Substitutions in a minibinder against a Sphingomonas SRPBCC protein

The starting design is a 74-residue minibinder with three helices, modelled mainly against the loops of an SRPBCC domain-containing protein from a Sphingomonas bacterium. All structures and binding effects described here are predicted by computation and have not been measured.

Target sequence: MMHQLVTTFSVPQSPEQVWQVLTDLPSYQSWNSFMIAAAGELVVGNKLEITLSPSPDRKTTFKPTLLVVDKSRELRWRGRLIVKGLFDGEHFWTLAAHGQGGTTITHGETFTGLLVRVVKPETFKPGFERMNRDMAAELTRRFDGG

Starting design: IIWILDKLAKNPDGRFELEEILEEAKEKLKSAKKKYKKLKKNGKDTDDDVVEAIKERIKDLEKIIEVLIEVLAQ

Here is the predicted structure of the unmutated complex.
């Protein structure tokens, strides 16, 4: 049984520029209000260390395994959200060029485990949308100058 | 993410769903242990990777049950 949350947004920056921000894990702590810390080497099979803050008084750290590191196209990882088999998540971004050099970013997660029938994916949408806005703002800051 | 379990446990409908999931996990554990015993009985005809996979599944289910029992005890 599979449940999925998918969000999309567009930015004027190129997929390569988006990739630079998305994969700059040490910088997350300066711009990303949802994934407030991130560390690790981006090699398929490696574990990352990610700290989520779904709300200001809630933080959790987990160590997902990288599944896809496809430069300027897809970043994907998978980890347990509670315990393996009860609630697991496969988090992903895909980047698609559009128009005159802009990018459509798909940002989502596939949920699996025994708990999926009782946990609604939209519960997590505000955090995803917060990161989407933060990423768009950081892209503007880095690439539109000032 | 544990806060999701706490939220469900505070609501009677959510609590009922967690109890159903706990019973489902217990049945899955029972089935996995039965399968493991059959694999051990077959001896060298069984692939070591298959035996290790079922042992990991048992460990995962035991952890699931432990977490659910703790949440429901609150």

The binder's Ile1, Ile4, Leu5, Ile21, Ile64 and Leu68 cover a hydrophobic patch that includes the target's Ile82, Leu86, Leu114, Leu115, Val118 and Val119. Binder Trp3 rests against target Arg58, while binder Glu24 forms a salt bridge with Arg117, and Glu56 and Asp60 pair with Lys84. Each variant is built on and compared with the template, meaning the best design so far. Substituted positions always belong to the binder, and the residues they contact belong to the target.

1. What happens with K7D and E52K, when neither Lys7 in the first helix nor Glu52 in the third has a steady target contact? The variant ranks better and becomes the template, so both substitutions carry forward. Asp7 forms a salt bridge with Arg58, Lys52 still has no steady partner, and Ile4 loses its contact with Val119. Putting a negative charge near the arginine is the likely benefit, although neither substitution is tested alone.

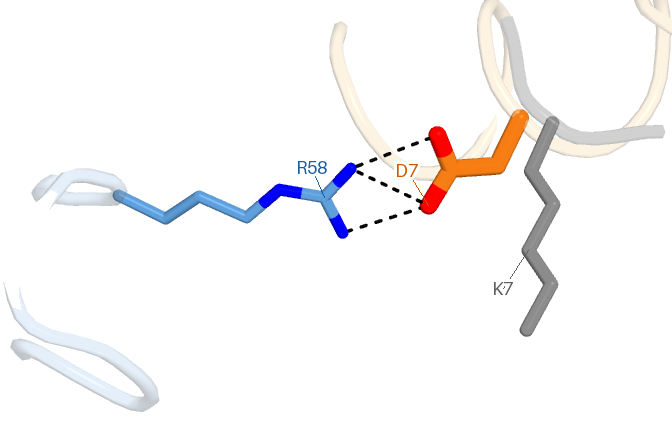
K7D is shown with target Arg58, with the old side chain in gray, the new one in orange and target residues in blue. Throughout, dashed lines are the polar contacts of just the one model drawn; only those that persist from model to model count as bonds in the text.

2. How does D60F fare, given that Asp60 in the third helix lies against Lys84 and forms a salt bridge with it? It comes out behind in the prediction. Phe60 still touches Lys84, but the salt bridge is gone, and binder Lys63 loses its contact with Val83. An aromatic ring apparently cannot make up for the missing charge pair.

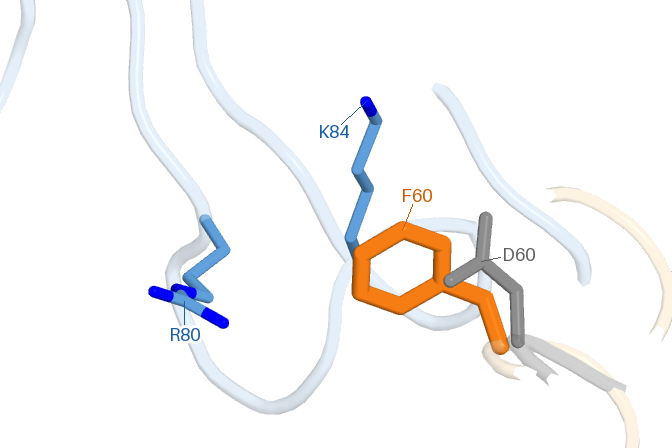
D60F is shown with target Arg80 and Lys84.

3. What is the effect of I1V with I64L, where the terminal Ile1 touches Thr60, Leu81 and Ile82, and Ile64 in the third helix meets Gly85, Leu86 and Leu114? The pair ranks far worse. Val1 no longer reaches Ile82, and Leu64 keeps Leu86 but trades Gly85 and Leu114 for Val83. Elsewhere, binder Leu8 settles against Val118 and Glu17 pairs with Arg117. The altered branching at position 64 may fit the patch poorly, but its effect cannot be separated from that of I1V.

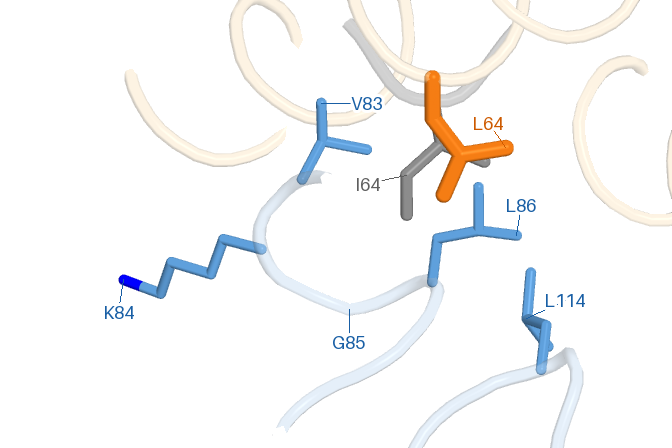
I64L is shown with target Val83, Lys84, Gly85, Leu86 and Leu114.

4. Where does K28F leave the design, with Lys28 in the second helix lying against Leu114? The ranking is about the same, and the template keeps its lysine. Phe28 touches the same leucine, which suggests that the hydrocarbon part of lysine already covers it about as well as a ring can.

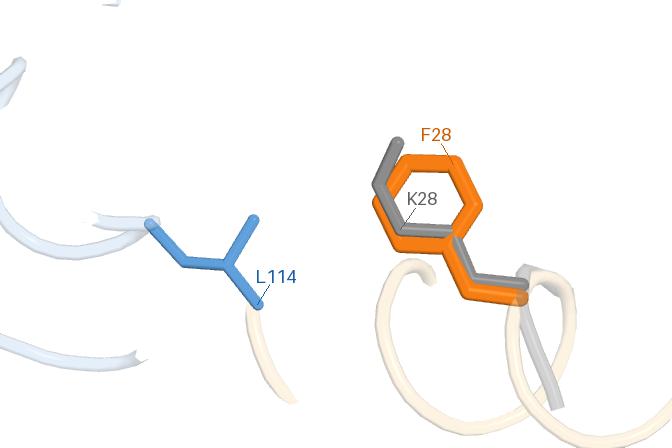
K28F is shown with target Leu114.

5. What follows when D7L and E24M replace Asp7, which pairs with Arg58, and the second helix's Glu24, which pairs with Arg117? This variant ranks worse. Leu7 has no steady target contact, Met24 only grazes Leu114 and Arg117, and Ile1 comes away from Thr60. The hydrophobic replacements give up charge pairing for little packing, though this variant alone cannot show which loss matters.

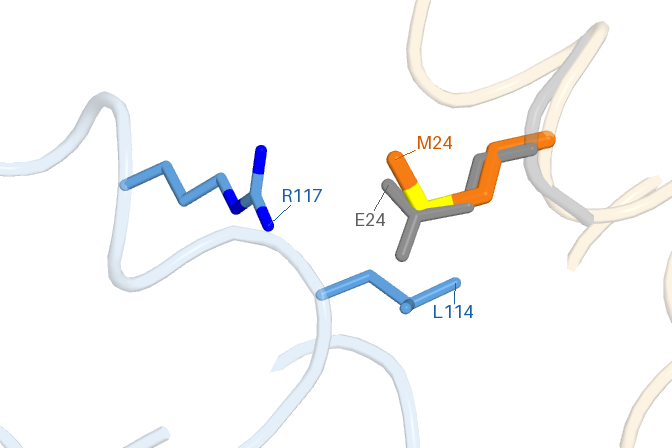
E24M is shown with target Leu114 and Arg117.

6. How does L5M compare, when Leu5 in the first helix nestles against Ile82 and Leu115? It comes out level in the prediction and is not kept. Met5 holds both contacts and adds Leu86, while binder Ile4 regains Val119 and Ile64 picks up Val83. A flexible hydrophobic chain seems to suit this spot, but the extra contacts bring no clear gain.

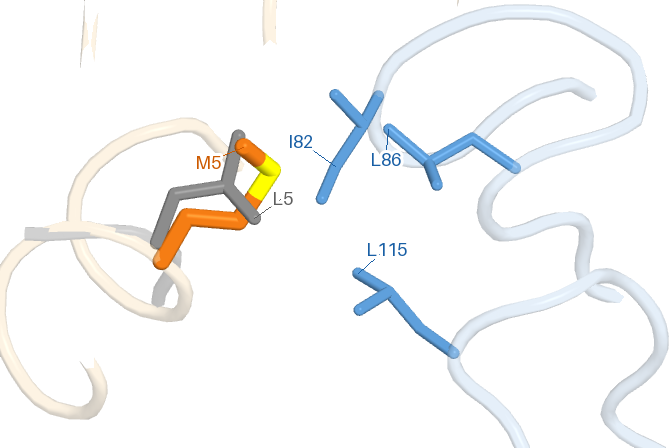
L5M is shown with target Ile82, Leu86 and Leu115.

7. What do K63M and L68R do in the third helix, where Lys63 rests on Val83 and Leu68 only brushes Leu86 in the template? The variant falls far behind in the prediction. It cannot be placed on the target with confidence, so its contacts are unknown. Arg68 could bring a charge into hydrophobic surroundings or disturb the binder's own packing, but K63M may also contribute.

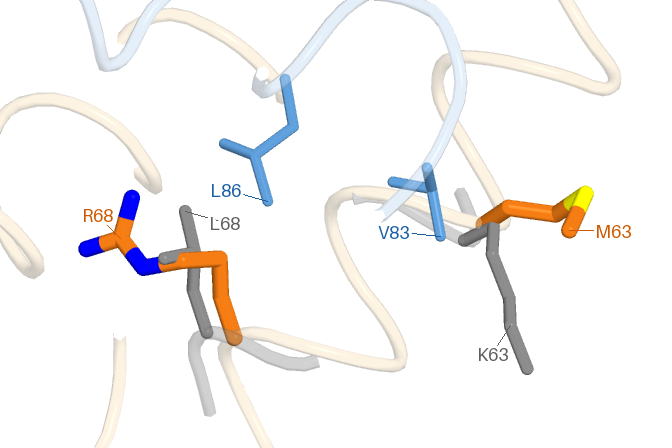
K63M and L68R are shown with target Val83 and Leu86.

8. What about L5Y with L68N, replacing the leucine that contacts Ile82 and Leu115 and the one that skims Leu86? Together they rank far worse, and the predicted complex is too uncertain to read contacts from. Tyrosine may be too bulky where leucine and methionine fit, and asparagine too polar for position 68. Both variants that replace Leu68 fare badly, hinting that it matters more than its light contact suggests, but each carries a second substitution.

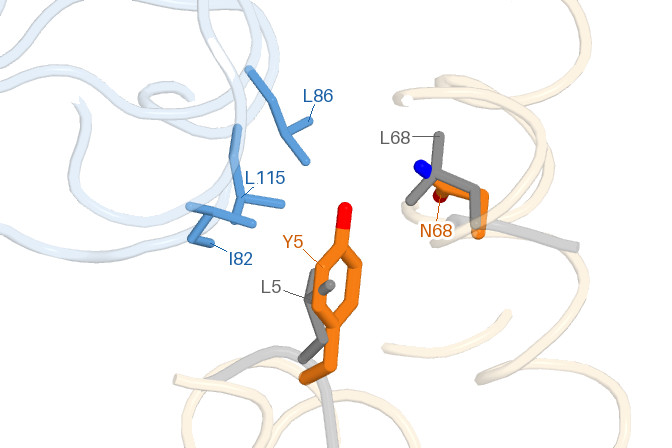
L5Y and L68N are shown with target Ile82, Leu86 and Leu115.

9. How does the design respond to W3M and I21Y, given that Trp3 in the first helix lies against Pro54 and Arg58, and Ile21 in the second sits among Leu114, Leu115 and Val118? It ranks far worse, with no reliable binding arrangement emerging. Methionine lacks the broad face of tryptophan, and tyrosine may crowd the space that isoleucine fills. Either or both could be responsible.

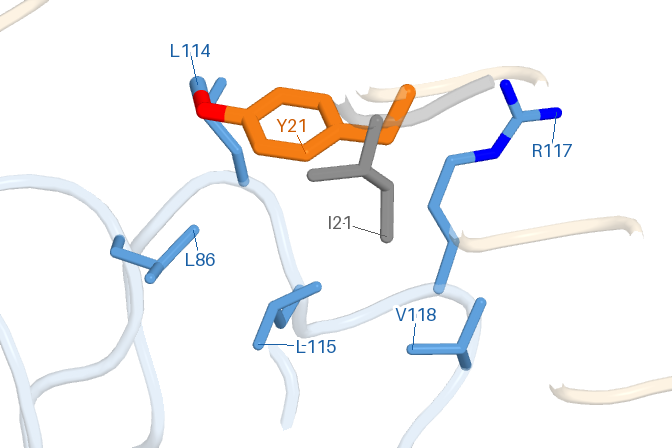
I21Y is shown with target Leu86, Leu114, Leu115, Arg117 and Val118.

10. What comes of D7E with K28F, lengthening the acid that pairs with Arg58 and replacing the lysine beside Leu114? The combination comes out behind in the prediction. Glu7 keeps the salt bridge, and Phe28 makes only slight contact with Leu114. Because K28F alone changes little, suspicion falls on D7E or on the two acting together. The shorter aspartate may hold its charge in a better position, though the contacts do not establish this.

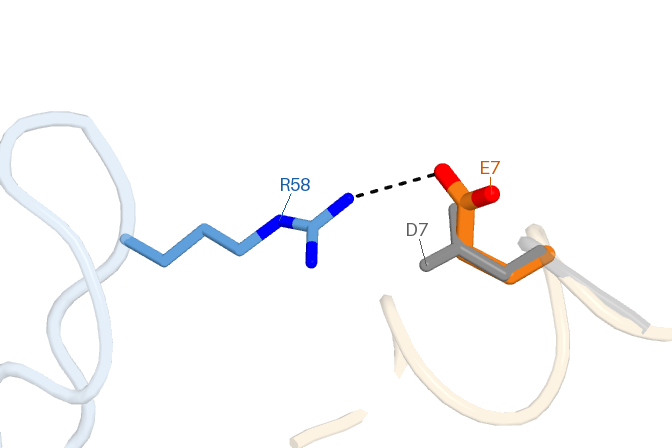
D7E is shown with target Arg58.

11. What is the result of K55A, at a third-helix lysine with no steady target contact? The ranking hardly moves, and the template stays as it is. Ala55 has no steady contact either, consistent with a position outside the interface.

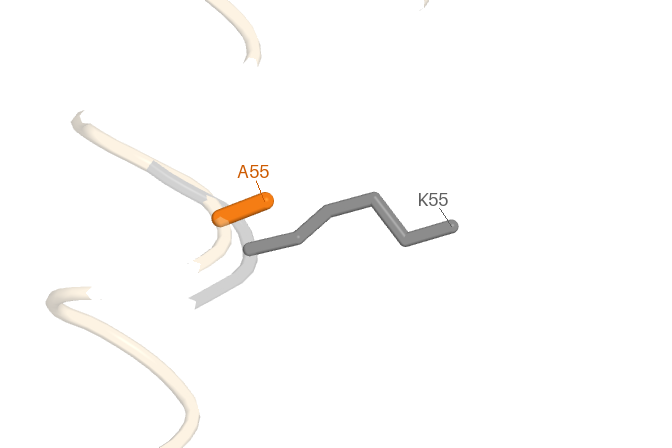
K55A is shown, with no target residue close enough to be drawn.

12. Where does V67L rank, when Val67 in the third helix just brushes Val83? It is about level with the template and is not adopted. Leu67 lightly touches Ile82, Val83 and Leu86, and binder Leu5 gains Leu86 while Lys63 loses Val83. The larger side chain seems to redistribute contacts without improving the fit.

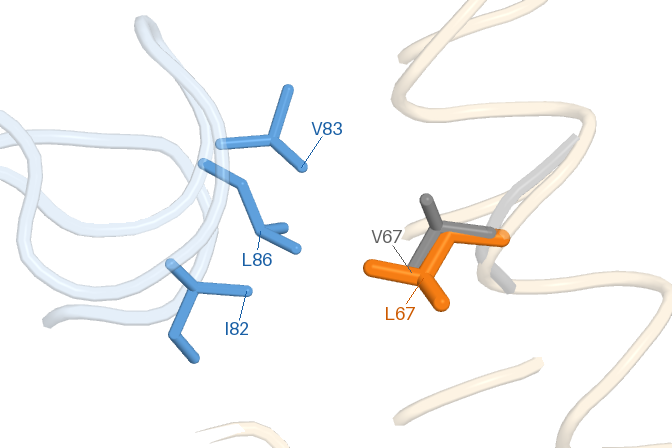
V67L is shown with target Ile82, Val83 and Leu86.

13. What happens when W3P puts proline near the start of the first helix, in place of the tryptophan against Pro54 and Arg58? On its own, this substitution ranks far worse. Pro3 still touches Arg58 but not Pro54, and Ile1 loses Thr60. Losing the large ring is a likely cause, which would also fit the variant containing W3M, although proline's constraint on the backbone could add to the cost.

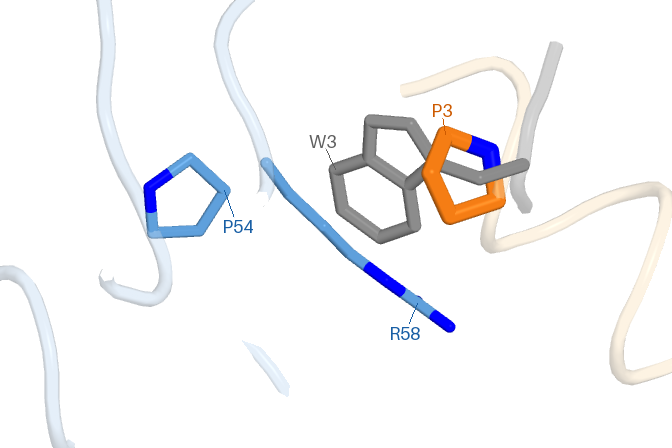
W3P is shown with target Pro54 and Arg58.

14. How does L8V fare, where Leu8 in the first helix makes only light contact with Leu115, Val118 and Val119? It ranks worse. Val8 sits against Val118, binder Ile4 regains Val119 and Glu17 pairs with Arg117, while Lys63 loses Val83. These contacts do not readily explain the decline, and valine's shorter reach or weaker preference for helices may be involved.

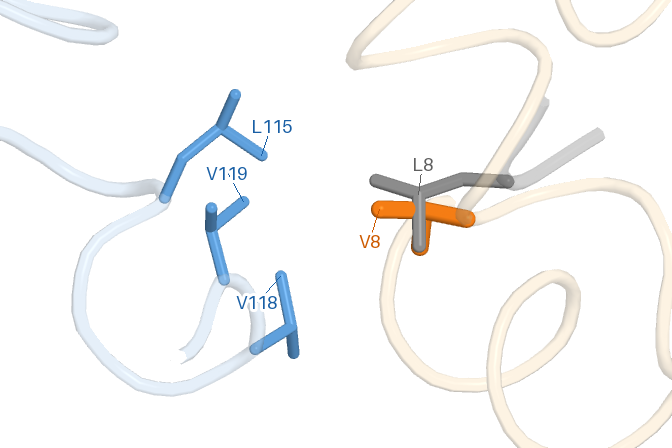
L8V is shown with target Leu115, Val118 and Val119.

15. What does I2N do in the loop before the first helix, where Ile2 has no steady target contact? It comes out ahead in the prediction and becomes the template. Asn2 hydrogen-bonds to the backbone of Leu81 and lies against Ile82. Its neighbors adjust too: Trp3 gains a hydrogen bond to Thr60 and contact with Phe124, Ile4 meets Ile82, and Ile1 lets go of Thr60, Leu81 and Ile82. The small amide probably anchors the terminus to the target's backbone and seats the start of the helix more favorably.

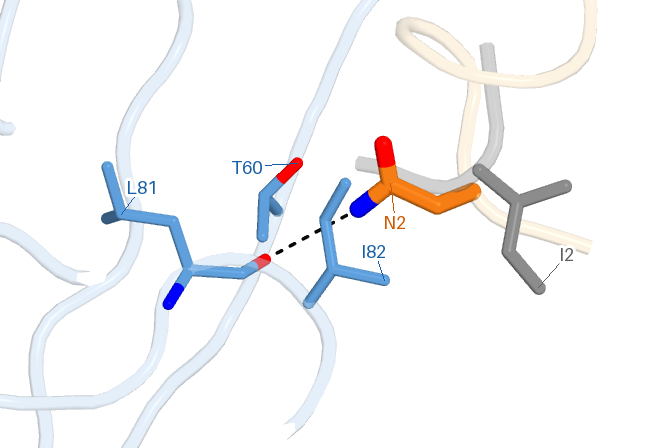
I2N is shown with target Thr60, Leu81 and Ile82.

16. What is the effect of E24Q, which swaps the glutamate paired with Arg117 for its neutral amide? The ranking is essentially unchanged, so Glu24 stays. Gln24 only grazes Leu114 and Arg117, and Trp3 gains contact with Thr123. This salt bridge appears dispensable here. That points toward D7L as the cost in variant 5, although methionine and glutamine need not behave alike and the templates differ.

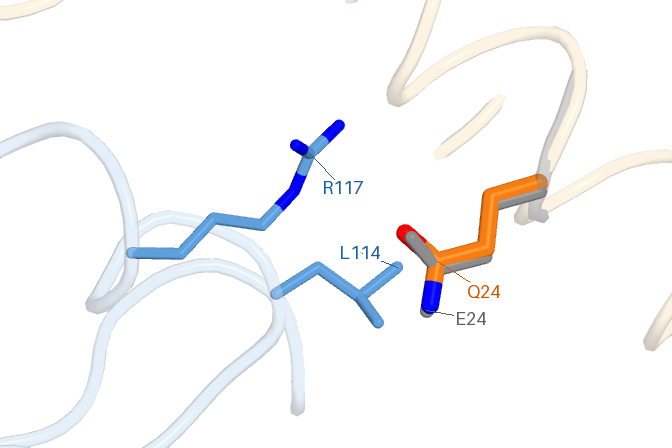
E24Q is shown with target Leu114 and Arg117.

The best design overall is variant 15, which carries I2N, K7D and E52K. It ranks far better than the starting design, and its interface is predicted with confidence.

Final design: INWILDDLAKNPDGRFELEEILEEAKEKLKSAKKKYKKLKKNGKDTDDDVVKAIKERIKDLEKIIEVLIEVLAQ

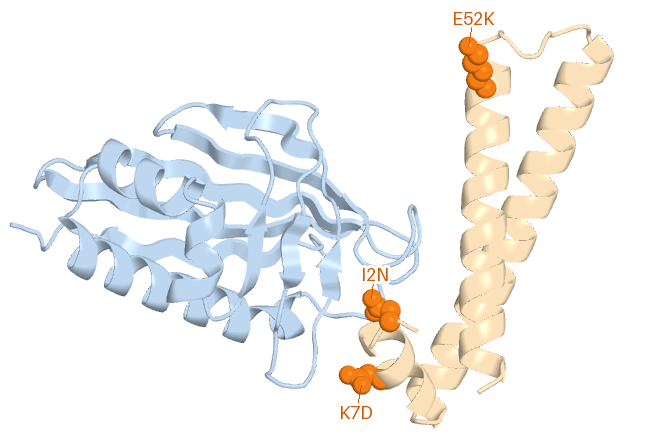
The whole final complex is shown with the target in pale blue, the binder in pale orange and the side chains that differ from the start as orange spheres.

Against this target, the predictions favor a hydrophobic center with well-placed polar groups around it. The binder's Ile4, Leu5, Ile21, Ile64 and Leu68 cover the patch around target Ile82, Leu86, Leu114, Leu115 and Val118, with Ile4 also reaching Phe87, Val119 and Phe124. Aliphatic side chains of about their present size look safest here, and position 8 prefers leucine to valine. Near the terminus, the predictions favor asparagine at position 2 to hydrogen-bond with the Leu81 backbone, and tryptophan at position 3 to span Pro54, Arg58, Thr60 and Phe124. They also favor aspartate at position 60 opposite Lys84 and, on less direct evidence, at position 7 opposite Arg58.

Gln24, Phe28, Met5, Ala55 and Leu67 are each tolerated in the binder without predicted benefit. The predictions argue against proline at position 3 and hydrophobic replacements for the two aspartates. More tentatively, since these changes occur only in pairs, they discourage tyrosine at positions 5 and 21, leucine at position 64, and polar or charged side chains at position 68.